User: The target is the bacterial transcription termination/antitermination protein NusG.

Target sequence: MVKSWYVVHTRAGQEKKVKSLLDHFIKQGESNIFEVIVPTEEITEIVKGQRKISPREFLPGYILVKMDFNEEIWYRIQSIPGVLDILGEGNMPTPLPEEEIQTLLNVLEEKKKPAPRLEFEKGEHIEIKDGPFANFSGIIKEVKPDKEKLKVSVFIFGRATLVELEYWQVEKV

Starting nanobody, numbered sequentially along the chain: QLQLVESGGGLVQAGGSMRLSCAASRNIGYYNPGWHRQAPGKQRELVAKIVDDETVYADSVKGRFTISRDNTKNTVYLQMNSLKVEDTAVYYCAALDLETFDLYWGQGTQVTVSS

The two are predicted to dock like this:
């Protein structure tokens, strides 16, 4: 019997529930199912001045299941809450070729790499990209790296004015 | 351990209606029930299933078939309307035990749609 990867179509939002159920069956000794992957990518966002890595589903409504396929497993998977079908041709599930699954897994690994961390130093020149001061230039006077905020001196209102900006609002020149 | 017994099959003219019943030997509320069918020379295919309070249908039967259950009678139903000759098949009741991943089947009931 050949272990192959299949694409299981789920209702959107049910991917992790289906994975959890299948993982539970594997743990309890299911001999025909070996691995379940919910395709996700990691994104970097700044929340309250801190860098946060958050998962985002790469293929909503789809999961990957490595299994030793037979009709009985097919019927069992179709009966799982949240599962719509297993993708295939002519109403029969067909496996992903090994090359295609390796390509997909490699893409998922590349998307898990965190974005480069933005670093700023006092005295750097920046251009404001967003907010009421967009398109103004300024000089960094203080860096608050724990909150990913900057105090920037910008010439406005007829004088040098300190404004507080977030890292994403500025660009180095 | 779970026993499923289908009834209600038989001969019906195209355009007609038929209701299948599936009696369960235990509380059907602990299982995810569904109906499958197998036409001569074809693979068995899912027709309809109940997941919690949601129903899912094969495209070929949407709008014509309705699955339902009565947990107090431990019975699952398949109401089939506007029947077509291509609906001719043996219909099987099935139920998945979510705790054990065991799938239970009934013996099947023949539905024959004549033109």
């Amino acid at each position: 019997m050949v272990k192959s990867w299949y694409v299981v179509h789920t209702r959107a939002g049910q991917e992790k529930k289906v994975k959890s159920l299948l993982d539970h069956f594997i743990k309890q000794g299911e001999s025909n199912i070996f691995e379940v992957i919910v395709p996700t990518e990691e994104i970097t966002e700044i929340v309250k001045g801190q860098r946060k890595i958050s998962p985002r589903e790469f293929l909503p409504g789809y999961i990957l299941v490595k299994m030793d396929f037979n009709e009985e497993i097919w019927y069992r998977i179709q009966s799982i809450p949240g599962v719509l079908d297993i993708l295939g041709e002519g109403n029969m599930p067909t496996p992903l070729p090994e090359e295609e699954i390796q390509t997909l897994l490699n893409v998922l690994e590349e998307k898990k790499k965190p974005a480069p961390r933005l670093e700023f130093e006092k005295g750097e020149h920046i251009e404001i990209k967003d907010g009421p001061f967009a398109n103004f230039s300024g000089i960094i006077k203080e860096v608050k790296p724990d909150k990913e905020k900057l105090k920037v001196s910008v010439f406005i209102f007829g004088r040098a004015t300190l404004v507080e900006l977030e890292y994403w609002q500025v660009e180095k020149v | 351990q779970l026993q499923l017994v289908e009834s209600g099959g038989g001969l019906v003219q195209a355009g007609g209606s038929m209701r299948l019943s599936c009696a369960a030997s235990r509380n059907i509320g602990y299982y995810n029930p569904g109906w499958h069918r197998q036409a001569p020379g074809k693979q068995r295919e899912l027709v309809a299933k109940i997941v919690d309070d949601e129903t899912v249908y094969a495209d070929s039967v949407k709008g014509r078939f309705t699955i339902s259950r009565d947990n107090t009678k431990n019975t699952v139903y398949l109401q089939m309307n506007s029947l077509k000759v291509e609906d001719t098949a043996v219909y099987y009741c099935a139920a998945l035990d979510l705790e054990t991943f065991d799938l239970y089947w009934g013996q099947g009931t023949q539905v024959t749609v004549s033109s």

Reply: Every structure and binding verdict here is computed rather than measured.

User: In the first round, is the nanobody change L96Q a gain-of-affinity substitution?

Reply: No, it sharply reduces predicted affinity. The binder's L96, in CDR3, rests against target R76, S79 and I80. With glutamine there is no reliable placement of the binder, so no new contacts can be read. A polar amide probably suits this partly hydrophobic spot poorly. The starting design remains the incumbent.

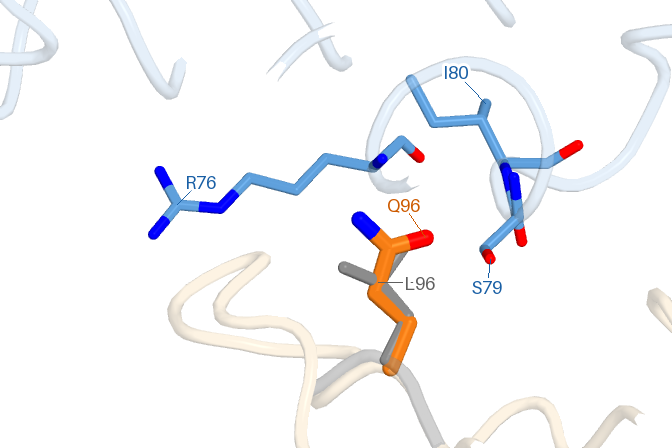
L96Q overlaid on the earlier design's pose, with the old side chain gray, the new one orange, and target R76, S79 and I80 blue. Dashes in these pictures mark polar contacts in a single prediction; the text goes by what most predictions agree on, which may be fewer bonds.

User: If we make V51A, do we lose affinity?

Reply: No, we gain a great deal in the prediction, and this variant becomes the incumbent. Both valine and alanine at this CDR2 position touch target P81. Elsewhere, the binder's framework Q43 gains packing against target E71 and W74 and a hydrogen bond to Y75. The binder may settle differently, though the local contact alone does not explain the gain.

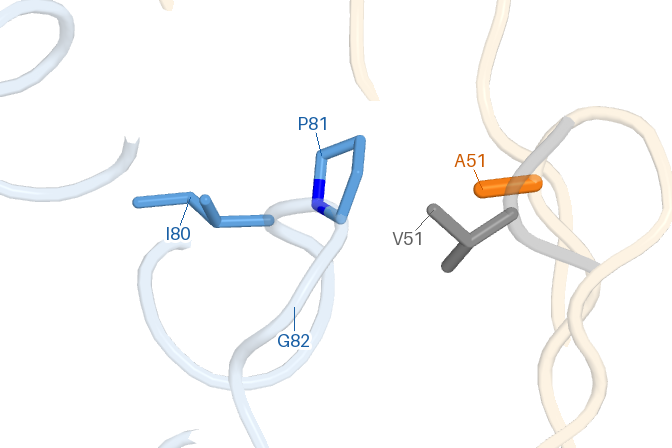
V51A beside target I80, P81 and G82.

User: Is the N32I/P33N/E54D/V56I variant a poorer binder than the incumbent?

Reply: No, it is predicted to be equivalent, so the incumbent stays. In the binder's CDR1, I32 touches target P81 as asparagine does, and position 33 still has no lasting contact. In CDR2, D54 preserves the salt bridge to target R11, while I56 reaches R11 as well as L84. Binder Q43 loses its hydrogen bond to target Y75, and binder L96 its contact with R76.

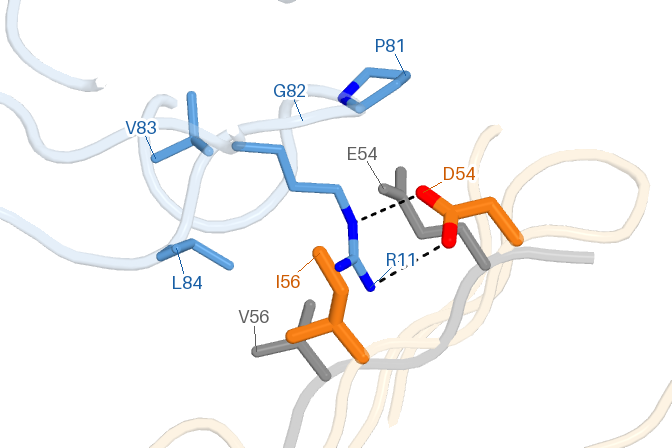
V56I and E54D with target R11, P81, G82, V83 and L84.

User: Tag N32V/L96E/L98K/D102N as better, worse or a tie.

Reply: Worse, by a large predicted margin, and it is dropped. In the incumbent, binder N32 and L98 lie against target P81, L96 meets target R76, S79 and I80, and D102 grazes R76. The variant cannot be placed with confidence. Replacing two CDR3 leucines with charged residues plausibly spoils hydrophobic packing, but no single change can be blamed.

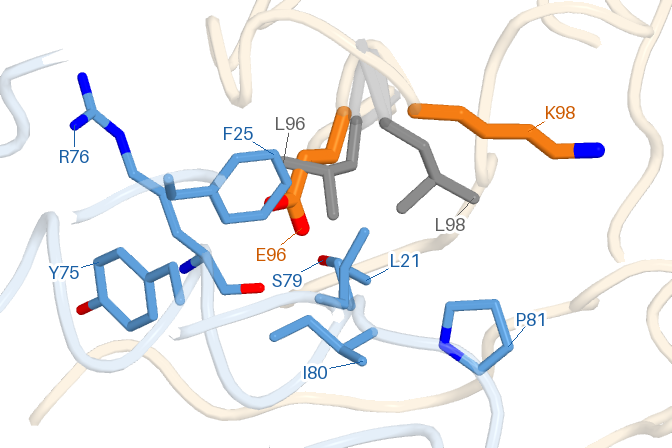
L96E and L98K overlaid on the earlier design's pose, near target L21, F25, R76, I80 and P81.

User: Is binding gained or reduced with E54D/F101G?

Reply: Gained, according to the prediction, and both changes join V51A in the incumbent. Binder D54 keeps the packing and salt bridge with target R11. In CDR3, glycine gives up the phenylalanine's packing against target F25, E30, I33, I73, R76 and I80, retaining the backbone hydrogen bond to R76.

Meanwhile, binder L96 reaches target F25, binder N32 hydrogen-bonds to the target's S79 backbone, and the binder's E99 backbone bonds to target H24. Removing the ring may let the loop reseat, although F101G is not tested alone.

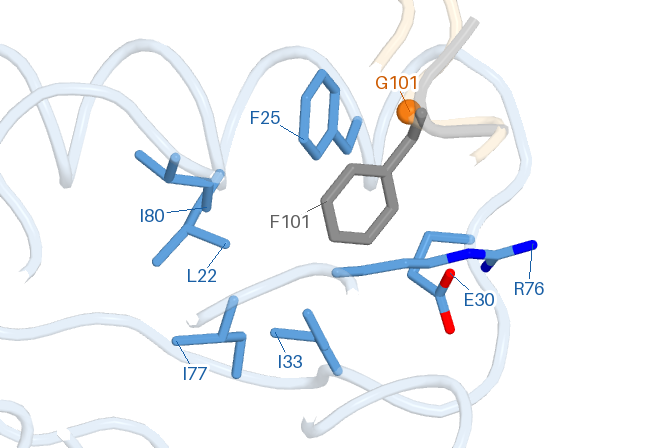
F101G among target L22, F25, E30, I33, R76, I77 and I80.

User: Is L96Y an upgrade over the incumbent for binding?

Reply: No, it is a large predicted downgrade, so leucine stays. Tyrosine keeps the contacts with target F25, S79 and I80 and adds R76. However, binder N32 loses target S79 and P81, and binder Q43 loses its bond to Y75, despite some new packing elsewhere. Together with L96Q, this suggests a site that prefers leucine's shape and nonpolar character.

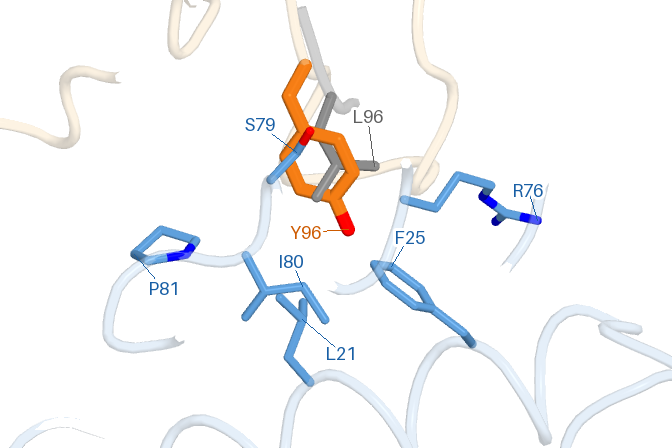
L96Y with target L21, F25, R76, S79, I80 and P81.

User: Does N32L/A51S/T55D/V56Y bring a gain of affinity?

Reply: No, modelled affinity falls, and the incumbent holds. Binder L32 still touches target P81 but has no side-chain group to bond with the S79 backbone. Binder S51 only brushes P81 and G82, and D55 loses threonine's backbone hydrogen bond to target R11. Binder Y56 keeps the contact with target L84. These losses and others elsewhere may outweigh a new bond from binder D53 to target Q14.

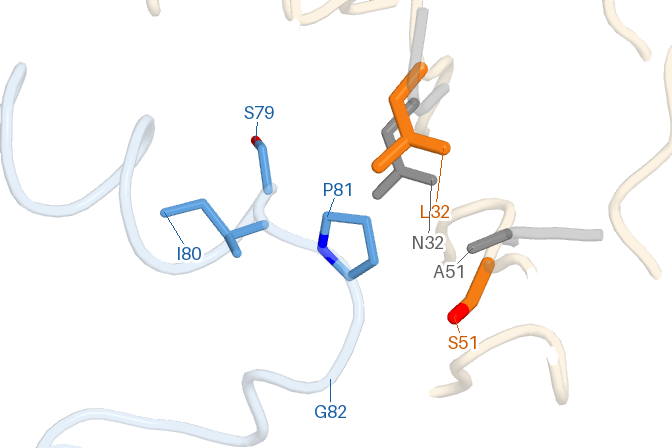
N32L and A51S beside target S79, I80, P81 and G82.

User: If we make D102W, do we lose affinity?

Reply: No, predicted affinity is kept. This CDR3 position trades a salt bridge with target R76 for packing against the same residue. Arginine can partner either a carboxylate or an aromatic ring, which may explain the even exchange. The incumbent keeps D102.

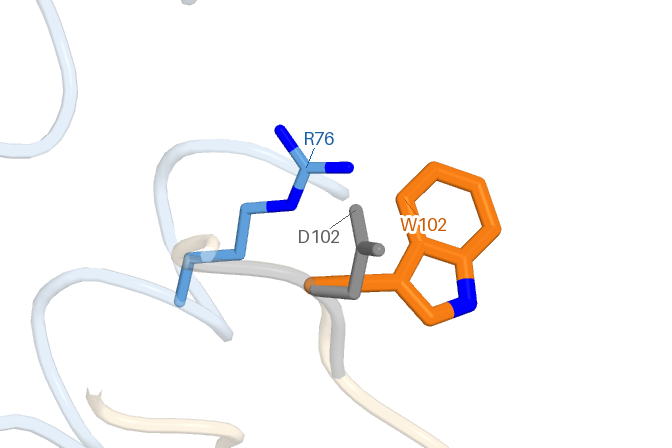
D102W next to target R76.

User: Is L98F/E99D/G101P/D102I a poorer binder than the incumbent?

Reply: Yes, it is predicted to be poorer and is set aside. Binder F98 keeps target P81 and adds F25 and a backbone bond to H24, but D99 retains only its backbone bond to H24. Binder P101 touches F25 while losing the backbone bond to target R76, and I102 loses the salt bridge. Binder N32 and Q43 also lose hydrogen bonds. The added packing seems not to repay the lost polar contacts.

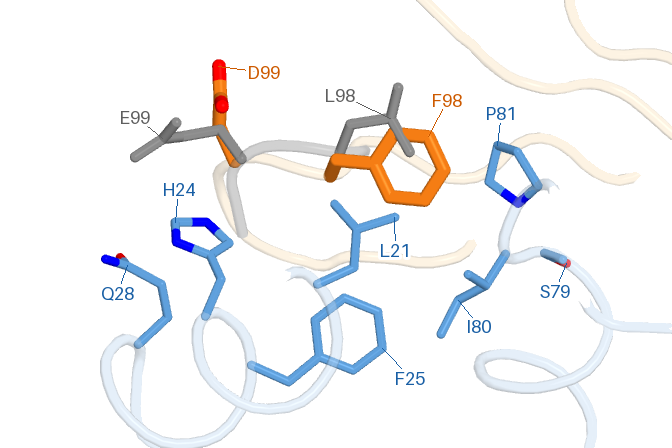
L98F and E99D near target L21, H24, F25, Q28 and P81.

User: Which tag fits V56Y/E99D: better, worse or tie?

Reply: A predicted tie, leaving the incumbent in place. Binder Y56 packs against target L84, as valine does, and adds a hydrogen bond to its backbone. Binder D99 preserves glutamate's bonds to target H24. Binder Q43 loses its bond to target Y75, possibly offsetting the addition.

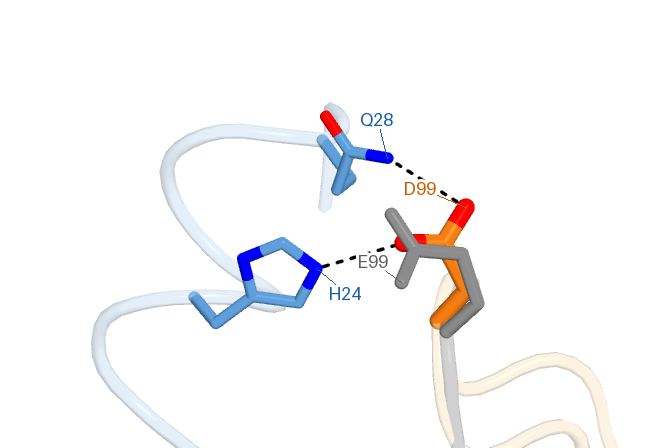
E99D with target H24 and Q28.

User: Is binding gained or reduced with N32S/P33V/A51F/V56Y?

Reply: Predicted binding is gained, and all four changes enter the incumbent. Binder S32 preserves the bond to the target's S79 backbone and the contact with P81, while V33 makes no stable contact. Binder F51 lies against P81 as alanine does, so this position evidently need not be small. Binder Y56 again bonds to the target's L84 backbone, this time with Q43 still bonded to target Y75.

Binder D54 loses its packing against target R11, and E99 its side-chain bond to target H24. The contacts do not single out a cause for the gain.

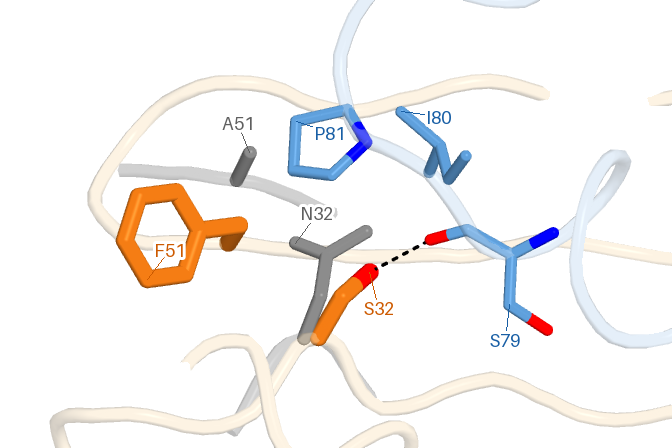
N32S and A51F beside target S79, I80 and P81.

User: Is K49E an upgrade over the incumbent?

Reply: No, it is a downgrade in computed binding, so lysine stays. The binder's K49, in CDR2, hydrogen-bonds to the backbone of target Q78, I80 and V83. Glutamate keeps only the packing against S79. The likely reason is that lysine donates hydrogen bonds to backbone carbonyls, which a carboxylate cannot do.

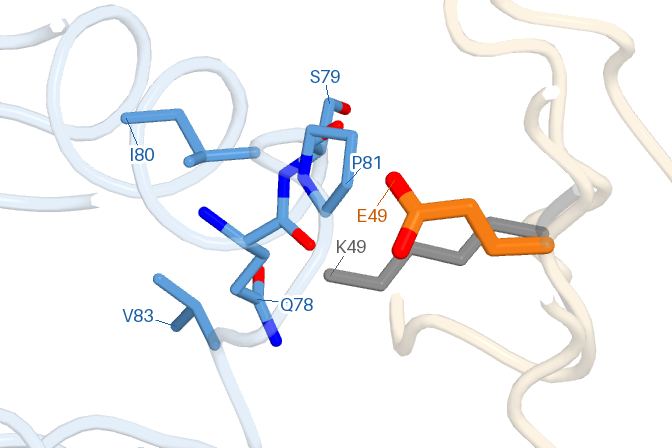
K49E with target Q78, S79, I80, P81 and V83.

User: Is E99R a gain-of-affinity substitution?

Reply: No, predicted affinity is about unchanged, and the incumbent keeps E99. Either residue at this CDR3 position bonds to target H24 through its own backbone, which probably explains why reversing the charge matters so little.

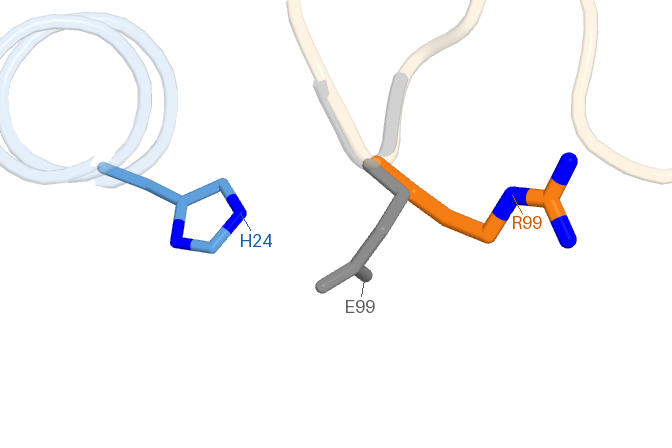
E99R next to target H24.

User: If we make T55N/D97L, do we lose affinity?

Reply: No, affinity is expected to hold, though neither change is carried forward. In CDR2, binder N55 maintains threonine's backbone bond to target R11. In CDR3, D97 only skims target F25, and leucine makes no persistent contact. Neither side chain appears to contribute much.

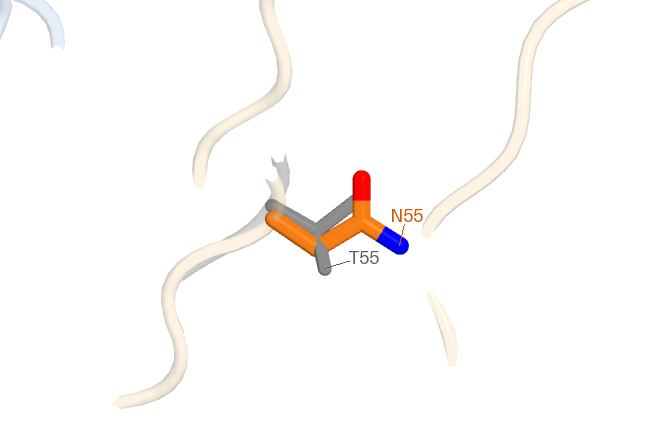
T55N, with no target residue close enough to be drawn.

User: Is the D54L variant a poorer binder than the incumbent?

Reply: No, it is modelled as equivalent, and D54 stays. Leucine replaces the salt bridge to target R11 with packing against R11 and P81, while binder H36 loses contact with target Y75. Nonpolar contact can apparently stand in for the charge pair here.

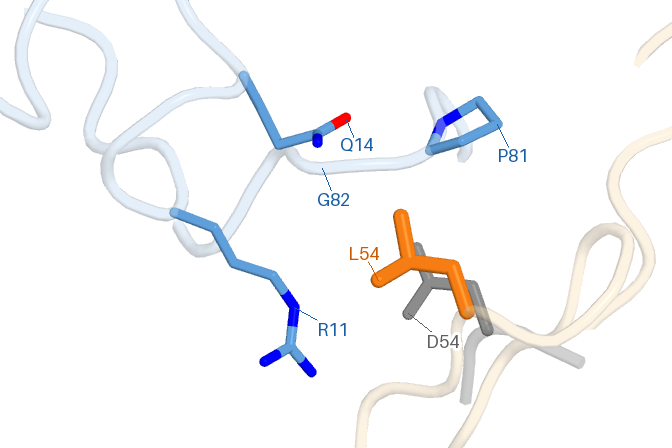
D54L among target R11, Q14, P81 and G82.

User: Which design is best overall?

Reply: The incumbent from round eleven, which carries N32S/P33V/V51F/E54D/V56Y/F101G. It is predicted to bind far better than the start, with a confidently modelled interface.

Final sequence: QLQLVESGGGLVQAGGSMRLSCAASRNIGYYSVGWHRQAPGKQRELVAKIFDDDTYYADSVKGRFTISRDNTKNTVYLQMNSLKVEDTAVYYCAALDLETGDLYWGQGTQVTVSS

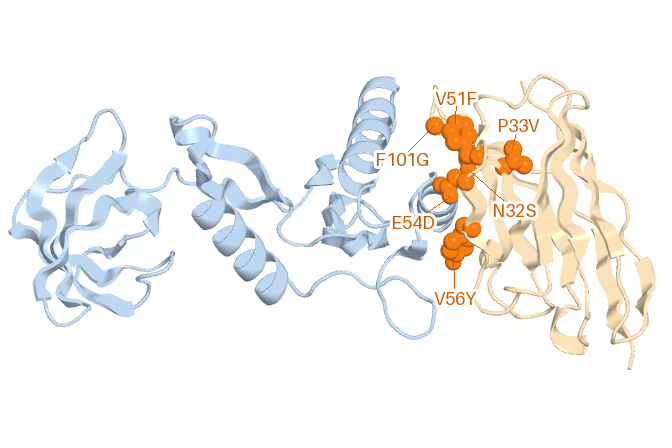
The final complex, with the target pale blue, the binder pale orange, and side chains that differ from the start as orange spheres.

User: What does this target want from a binder?

Reply: The predictions most clearly favor leucine at binder position 96, against target F25, S79 and I80, and lysine at 49, bonding to the target backbone at Q78, I80 and V83. Around target P81, they favor a small hydrogen-bonding residue at 32 and leucine at 98, though that evidence comes from combined changes. Position 51 accommodates both alanine and phenylalanine. Glycine at 101 and tyrosine at 56 belong to improved combinations, without individual proof.

In the best model, the binder's framework H36, Q43, R44 and W105 and CDR3 L103 gather around target Y75, but their replacements are untested. Binder positions 54 and 102 accept either an acid or the hydrophobic residue tried beside their target arginines, while 55 and 99 bond through the backbone and allow some variety.

The predictions argue against glutamine or tyrosine at 96 and glutamate at 49. More tentatively, they disfavor charging 96 and 98 together, and combinations that sacrifice the backbone hydrogen bonds to target R11 or R76 along with the bond to S79.